# Editing a minibinder against a flavodoxin-like protein

The starting design was a 68-residue helical minibinder that rested two helices and a C-terminal tail against a loop-rich face of its target, a flavodoxin-like domain-containing protein from Pseudomonadota. All structures and binding effects here are computed estimates that experiments would need to confirm.

Target sequence: MAVVRIFVGTVFGNAQQVAEHAIKLFAQAGHDAQTAIPEQAEFIAEGVDLLLICTSTTGQGDIPDDLVPLFVGLRDTLPQLPGRKAAVVGLGDSSYDNFAGGGRQFIDLFEEMGLPLTQEPLIIDACEDSDPVAASRDWLTELAGKL

Starting design: QEITNEEVVENMHYYAYEELKDKELSEELKEKYSELLSSKDKKEAFKILREIAKIYKKDFGKYFPYDR

Predicted starting complex, target first:
């Protein structure tokens, strides 16, 4: 059993729906998954095995406001989290500049922090006309199996 | 307290309204905006919103700032 905390960035709610699906899928695999307040104290807290970012992209490739406090806190302090793992689901639209910039900024930050990713990030492209919840199912199943 | 597809669609309607309410809309954009407001299916509403984004870029020269 792994302890998973999910940090959601969304405006319309699509990324929240993906996170809610992830909670159910992880529970079926025997893991304790729940969303967390997107603040640094929650992210760095002890007793968490997987830190999952689930975020859309807004504006000109921006992180949704929900996740900005977390992102800024981590960027400004660059905490070292030995033994922790992360994963990223990023939503975007390849017809826009800075495709999936919400998720990509977290991916770049985690690389700078030396925070290893459990598997390759999932980037879901609205141009491919996929349902984000359905598009994430196999990726989340694989992730649950590695915990 | 899970967010529903209906709530997601309502959010799309609200944000489109907030972005467009102070703009002089072309006839093409007015028509697509009307289609968005009549839509209730999440996938269909999102498709219409992406069409609005294309027209918006053509009409105003900048990206429609929808959540993607």

The binder's first and third helices surrounded the target's Phe12, while its N-terminal residues lay along target Gln17 and Glu20. Its tail ran among the target loops carrying Val11, Thr57 and Tyr96.

## The first helix

The first edit was V8I, at a valine that touched the target's Phe12 and Gly13. The complex was predicted to form more readily, and this became the working design. Ile8 kept both contacts and also reached target Asn14 and Gln17. Its extra carbon probably filled spare room, outweighing a backbone hydrogen bond lost by binder Ile3.

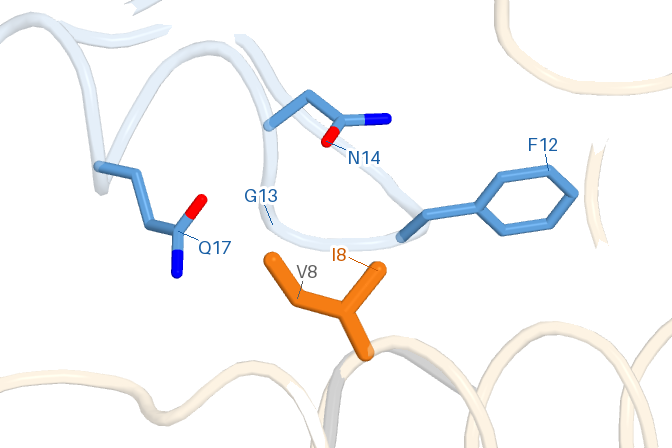
V8I, with the old side chain in gray, the new one in orange, and target Phe12, Gly13, Asn14 and Gln17 in blue. Throughout, dashed lines are the polar contacts of just the one model drawn; the text goes by what most predictions agree on, which may be fewer bonds.

## The two ends of the chain

R68F replaced the terminal arginine, which hydrogen-bonded to target Thr57 and Gly59 and lay against Thr58, Gly92, Asp93 and Tyr96. The modelled interaction kept about the same strength, and the edit was set aside. Phe68 retained only the last three contacts, so the arginine's hydrogen bonds seemed dispensable.

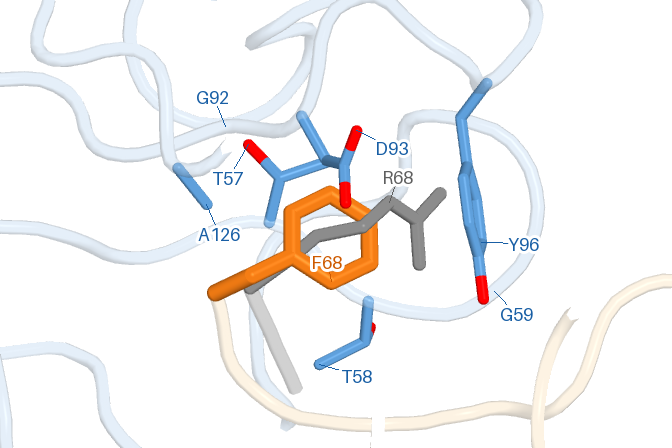
R68F among target Thr57, Gly92, Asp93 and Tyr96.

D67Q and R68Q changed that arginine together with Asp67, which hydrogen-bonded to target Ser56 and the backbone of Val11 and Phe12. The pair left the predicted hold tighter, and both were carried forward. Gln67 moved to target Thr57, Gly59 and Tyr96, while Gln68 bonded to Val11, Ser56 and Gly92. Binder Pro65 gained backbone bonds to target Thr58 and Gly59, though binder Tyr66 let go of Asp93 and Tyr96. The benefit may have come from this rearrangement of the whole tail.

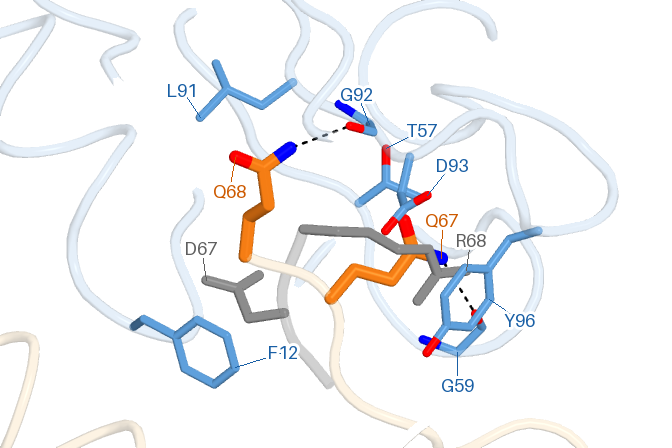
D67Q and R68Q near target Phe12, Thr57, Gly59, Gly92 and Tyr96.

At the other end, E2N altered a glutamate that formed a salt bridge with target Lys24 but sat near the like-charged Glu20. Predicted binding was essentially unaffected, so Glu2 stayed. Asn2 simply rested on Glu20, and losing an attraction along with a repulsion may have evened out.

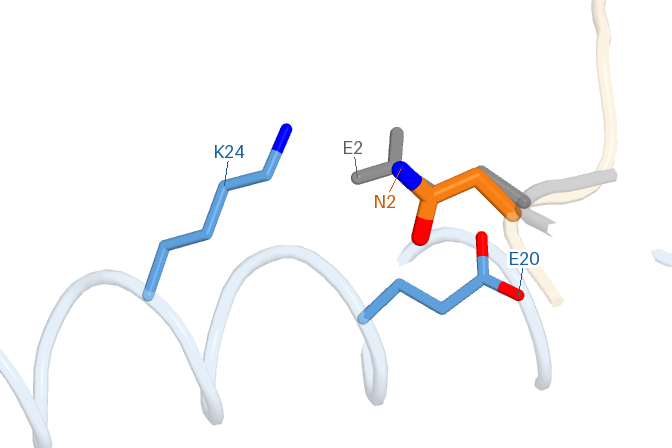
E2N beside target Glu20 and Lys24.

## The helices and the tail

R50Y and P65H came together. Arg50 formed a salt bridge with target Asp93 and touched Ala126 and Cys127, while Pro65 bonded to target Thr58 and Gly59. The complex was expected to form far less readily, and both edits were dropped. The binder could not be placed reliably, so a lost charge pair or a floppier tail can only be guessed at.

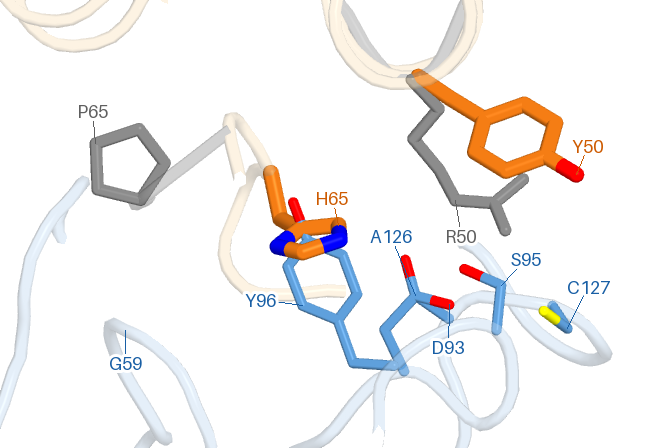
R50Y and P65H laid onto the earlier design's pose, with target Gly59, Asp93 and Ala126.

M12I and K42L changed a methionine lying on target Phe12 and a lysine hydrogen-bonded to target Gln17. The computed interaction roughly matched the working design's, and neither edit was kept. Ile12 still met Phe12, Leu42 found no lasting partner, and some tail hydrogen bonds shifted. Another hydrophobic residue could apparently cover the ring, and the lysine's bond looked nonessential.

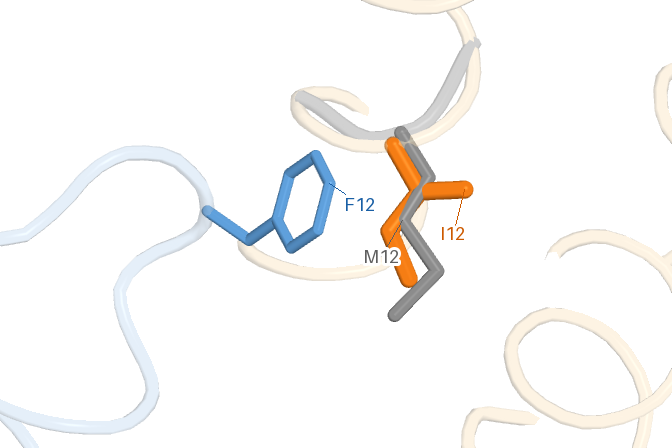
M12I against target Phe12.

N5L and Q67L put leucines in place of two amides. Asn5 hydrogen-bonded to target Gln17, and Gln67 bonded to the target's Gly59 backbone while touching Thr57 and Tyr96. The edits left the predicted hold far looser and were discarded. No dependable pose emerged. Leucine's side chain cannot hydrogen-bond, which might have mattered at either site.

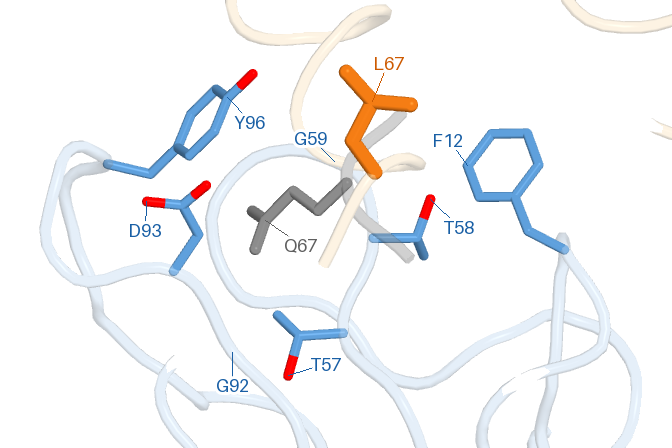
Q67L with target Thr57, Gly59 and Tyr96.

P65S changed only the proline whose backbone bonded to target Thr58 and Gly59. The result was little change in predicted binding, and proline remained. Ser65 kept the Gly59 bond but not the other, and binder Gln68 lost its bond to target Val11. Since this position worked through its backbone, the proline ring was probably not required.

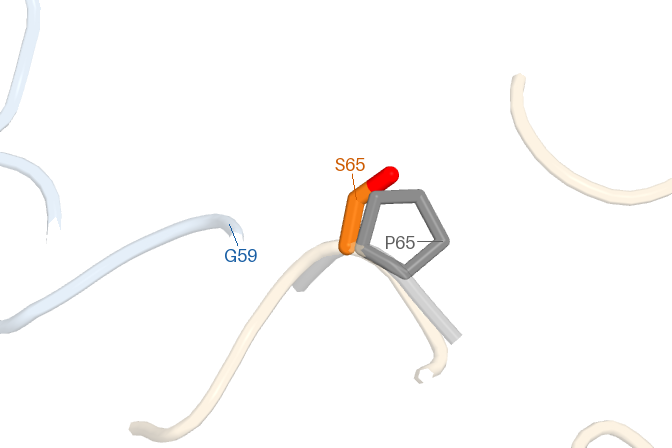
P65S next to target Gly59.

E2Q and Q67R revisited the glutamate by target Glu20 and Lys24 and the glutamine by target Thr57, Gly59 and Tyr96. This complex was predicted to form less readily, so the working design stood. Gln2 lost the salt bridge, while Arg67 kept the glutamine's partners. The contacts do not readily explain the decline. The tolerance of E2N casts some suspicion on the arginine, but it was not tested alone.

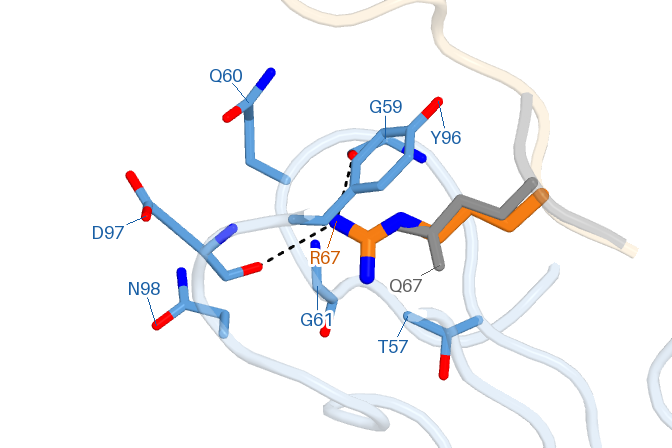
Q67R among target Thr57, Gly59, Tyr96 and Asp97.

F64S and Q68K both fell in the tail. Phe64 bonded through its backbone to target Tyr96, and Gln68 engaged target Val11, Ser56, Leu91 and Gly92. The modelled interaction lost a great deal of strength, and the pair was dropped. Ser64 only grazed target Gly59, Lys68 had no stable contact, and binder Tyr15, Lys43 and Phe46 each lost a contact too. Either edit might have unseated the tail and shifted the helices with it.

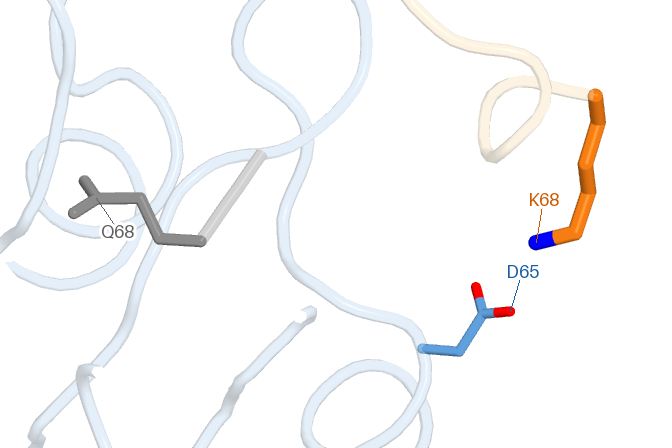
Q68K and target Asp65, with the old binder laid onto the new pose.

In the third helix, L49F and R50Q replaced a leucine on target Phe12 and the arginine paired with target Asp93. They left the computed hold about as it was and were not adopted. Phe49 still lay on Phe12, and Gln50 hydrogen-bonded to Asp93 while giving up target Ala126 and Cys127. Each newcomer plausibly did enough of its predecessor's job.

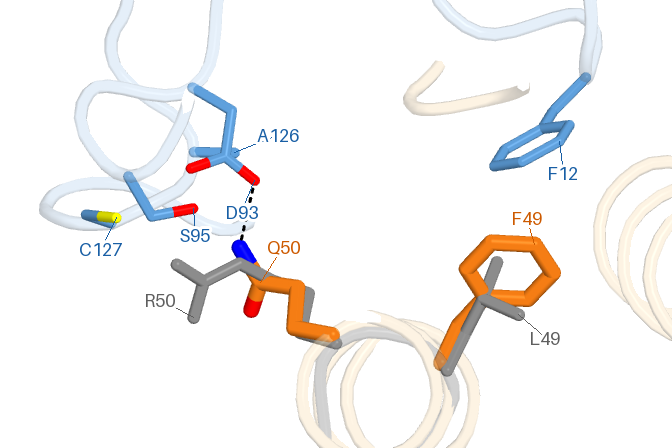
L49F and R50Q with target Phe12, Asp93, Ala126 and Cys127.

## Around the target's Tyr96 and Phe12

F46M and Y63E exchanged two aromatic residues. Phe46 touched target Phe12 and Ala126, and Tyr63 lay on target Gln60, Tyr96 and Asp97. Predicted binding improved, and both edits joined the working design. Met46 only brushed Ala126. Glu63 stayed on Gln60 and Tyr96 and bonded to the backbone of Asp97, despite that residue's nearby negative charge. In the tail, Tyr66 and Gln67 gained backbone bonds to target Tyr96 and Thr57 respectively, as bonds to Thr58 and Gly59 were lost. A better-seated tail may explain the gain, though neither edit can claim it alone.

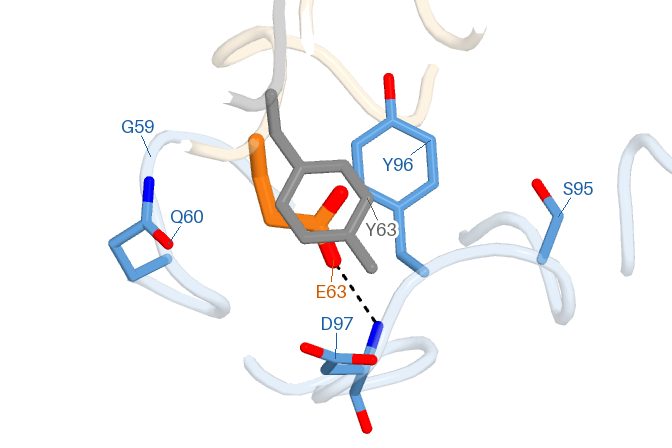
Y63E beside target Gln60, Tyr96 and Asp97.

Q67E put a charge on a residue that now nestled against target Thr57, Gly92 and Tyr96 and bonded to the backbone of Asp93, Asn98 and Ala100. The complex was predicted to form far less readily, so glutamine stayed. Glu67 moved away and made many hydrogen bonds with the target's Thr10 to Asn14 stretch and Ser56, but binder residues 63 to 65 each lost one. Such loops cradle phosphate in flavodoxins, so this one may have drawn in the carboxylate at the expense of the rest of the tail.

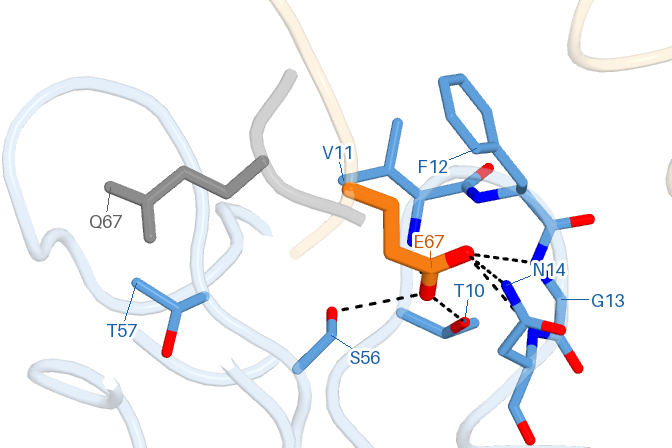
Q67E by target Thr10 to Asn14 and Ser56, with the old binder laid onto the new pose.

M12D and Y15D changed two residues that covered target Phe12, with the tyrosine also touching Val11. The computed interaction was much weaker, and neither edit was retained. The binder's position was too uncertain to read contacts from. A likely cause is the cost of pulling charged groups out of water to face a hydrophobic patch.

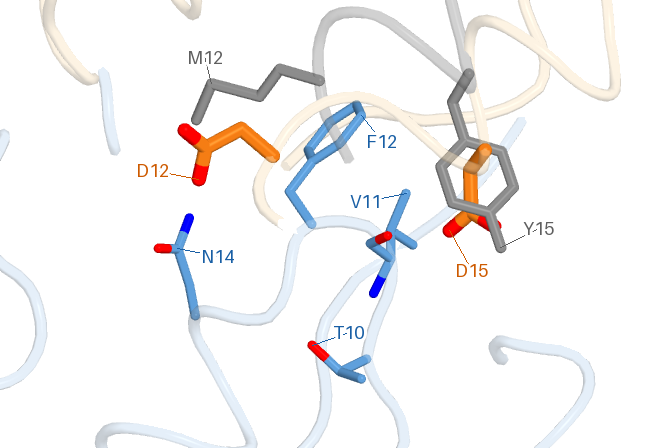
M12D and Y15D near target Val11 and Phe12.

## The tail's tip and the third helix

Q68W enlarged a residue that by now touched target Leu91, Gly92 and Ala126 and bonded to the backbone of Gly92 and Ile124. It left the predicted hold much the same and was not kept. Trp68 spread as far as target Asp125, Asp129 and Pro132 but made neither hydrogen bond, so the added surface perhaps just repaid that loss.

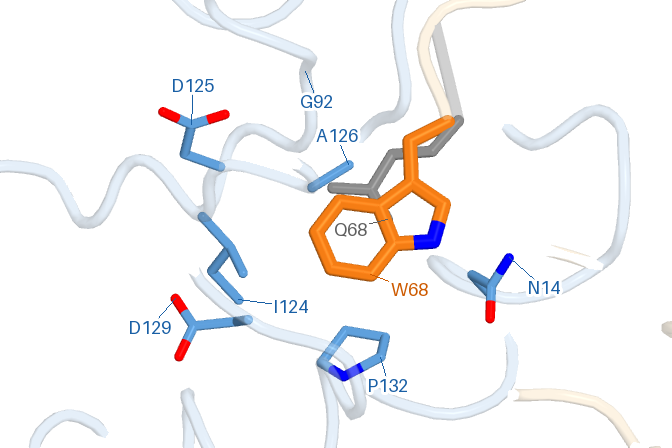
Q68W among target Gly92, Ile124, Ala126 and Pro132.

K57H replaced a lysine that formed a salt bridge with target Asp97. Modelled binding was about unchanged, and lysine stayed. His57 made no consistent contact, suggesting that the bridge contributed little, as is common for charge pairs open to water.

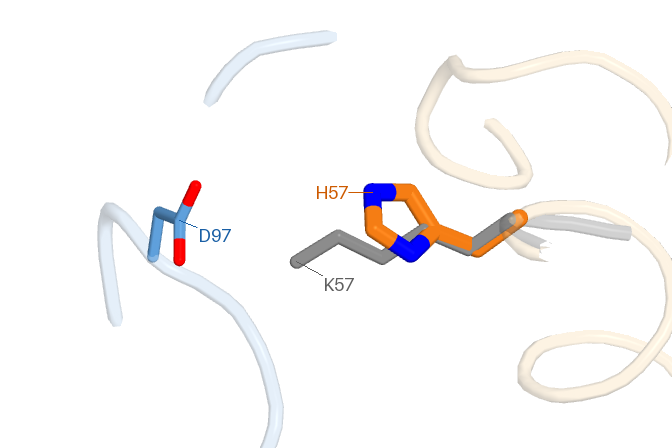
K57H near target Asp97.

## What this target wants from a binder

The best design carried V8I, F46M, Y63E, D67Q and R68Q, and was predicted to bind far better than the starting design, with a confidently modelled interface.

Final design: QEITNEEIVENMHYYAYEELKDKELSEELKEKYSELLSSKDKKEAMKILREIAKIYKKDFGKEFPYQQ

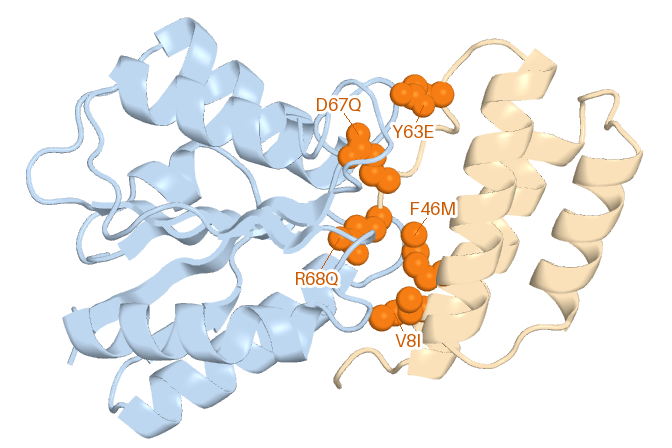
The whole final complex, with the target in pale blue, the binder in pale orange and the changed side chains as orange spheres.

The predictions favor a hydrophobic collar around the target's Phe12, supplied by binder positions 8, 12, 15 and 49. Isoleucine beat valine at 8, the only gain traced to a single edit. Designs with other hydrophobic residues at 12 or 49 held level, whereas aspartates at both 12 and 15 were strongly disfavored.

They also favor a tail that hydrogen-bonds to the backbone of the target's loops. Neutral, polar glutamine suited binder position 67. Glutamate there is the clearest thing to avoid, and leucine and arginine each appeared in a losing pair. Position 68 accepted glutamine or an aromatic ring, and Glu63 was favored in combination with Met46. The pairs F64S with Q68K and R50Y with P65H are best avoided.

Individual salt bridges from binder positions 2, 50 and 57 appeared to matter less, although a side chain at 50 that can bond to target Asp93 remains the safer choice. Above all, the predictions favor keeping the target's Phe12 covered and the whole tail seated, since more contacts at one residue did not by themselves make a better design.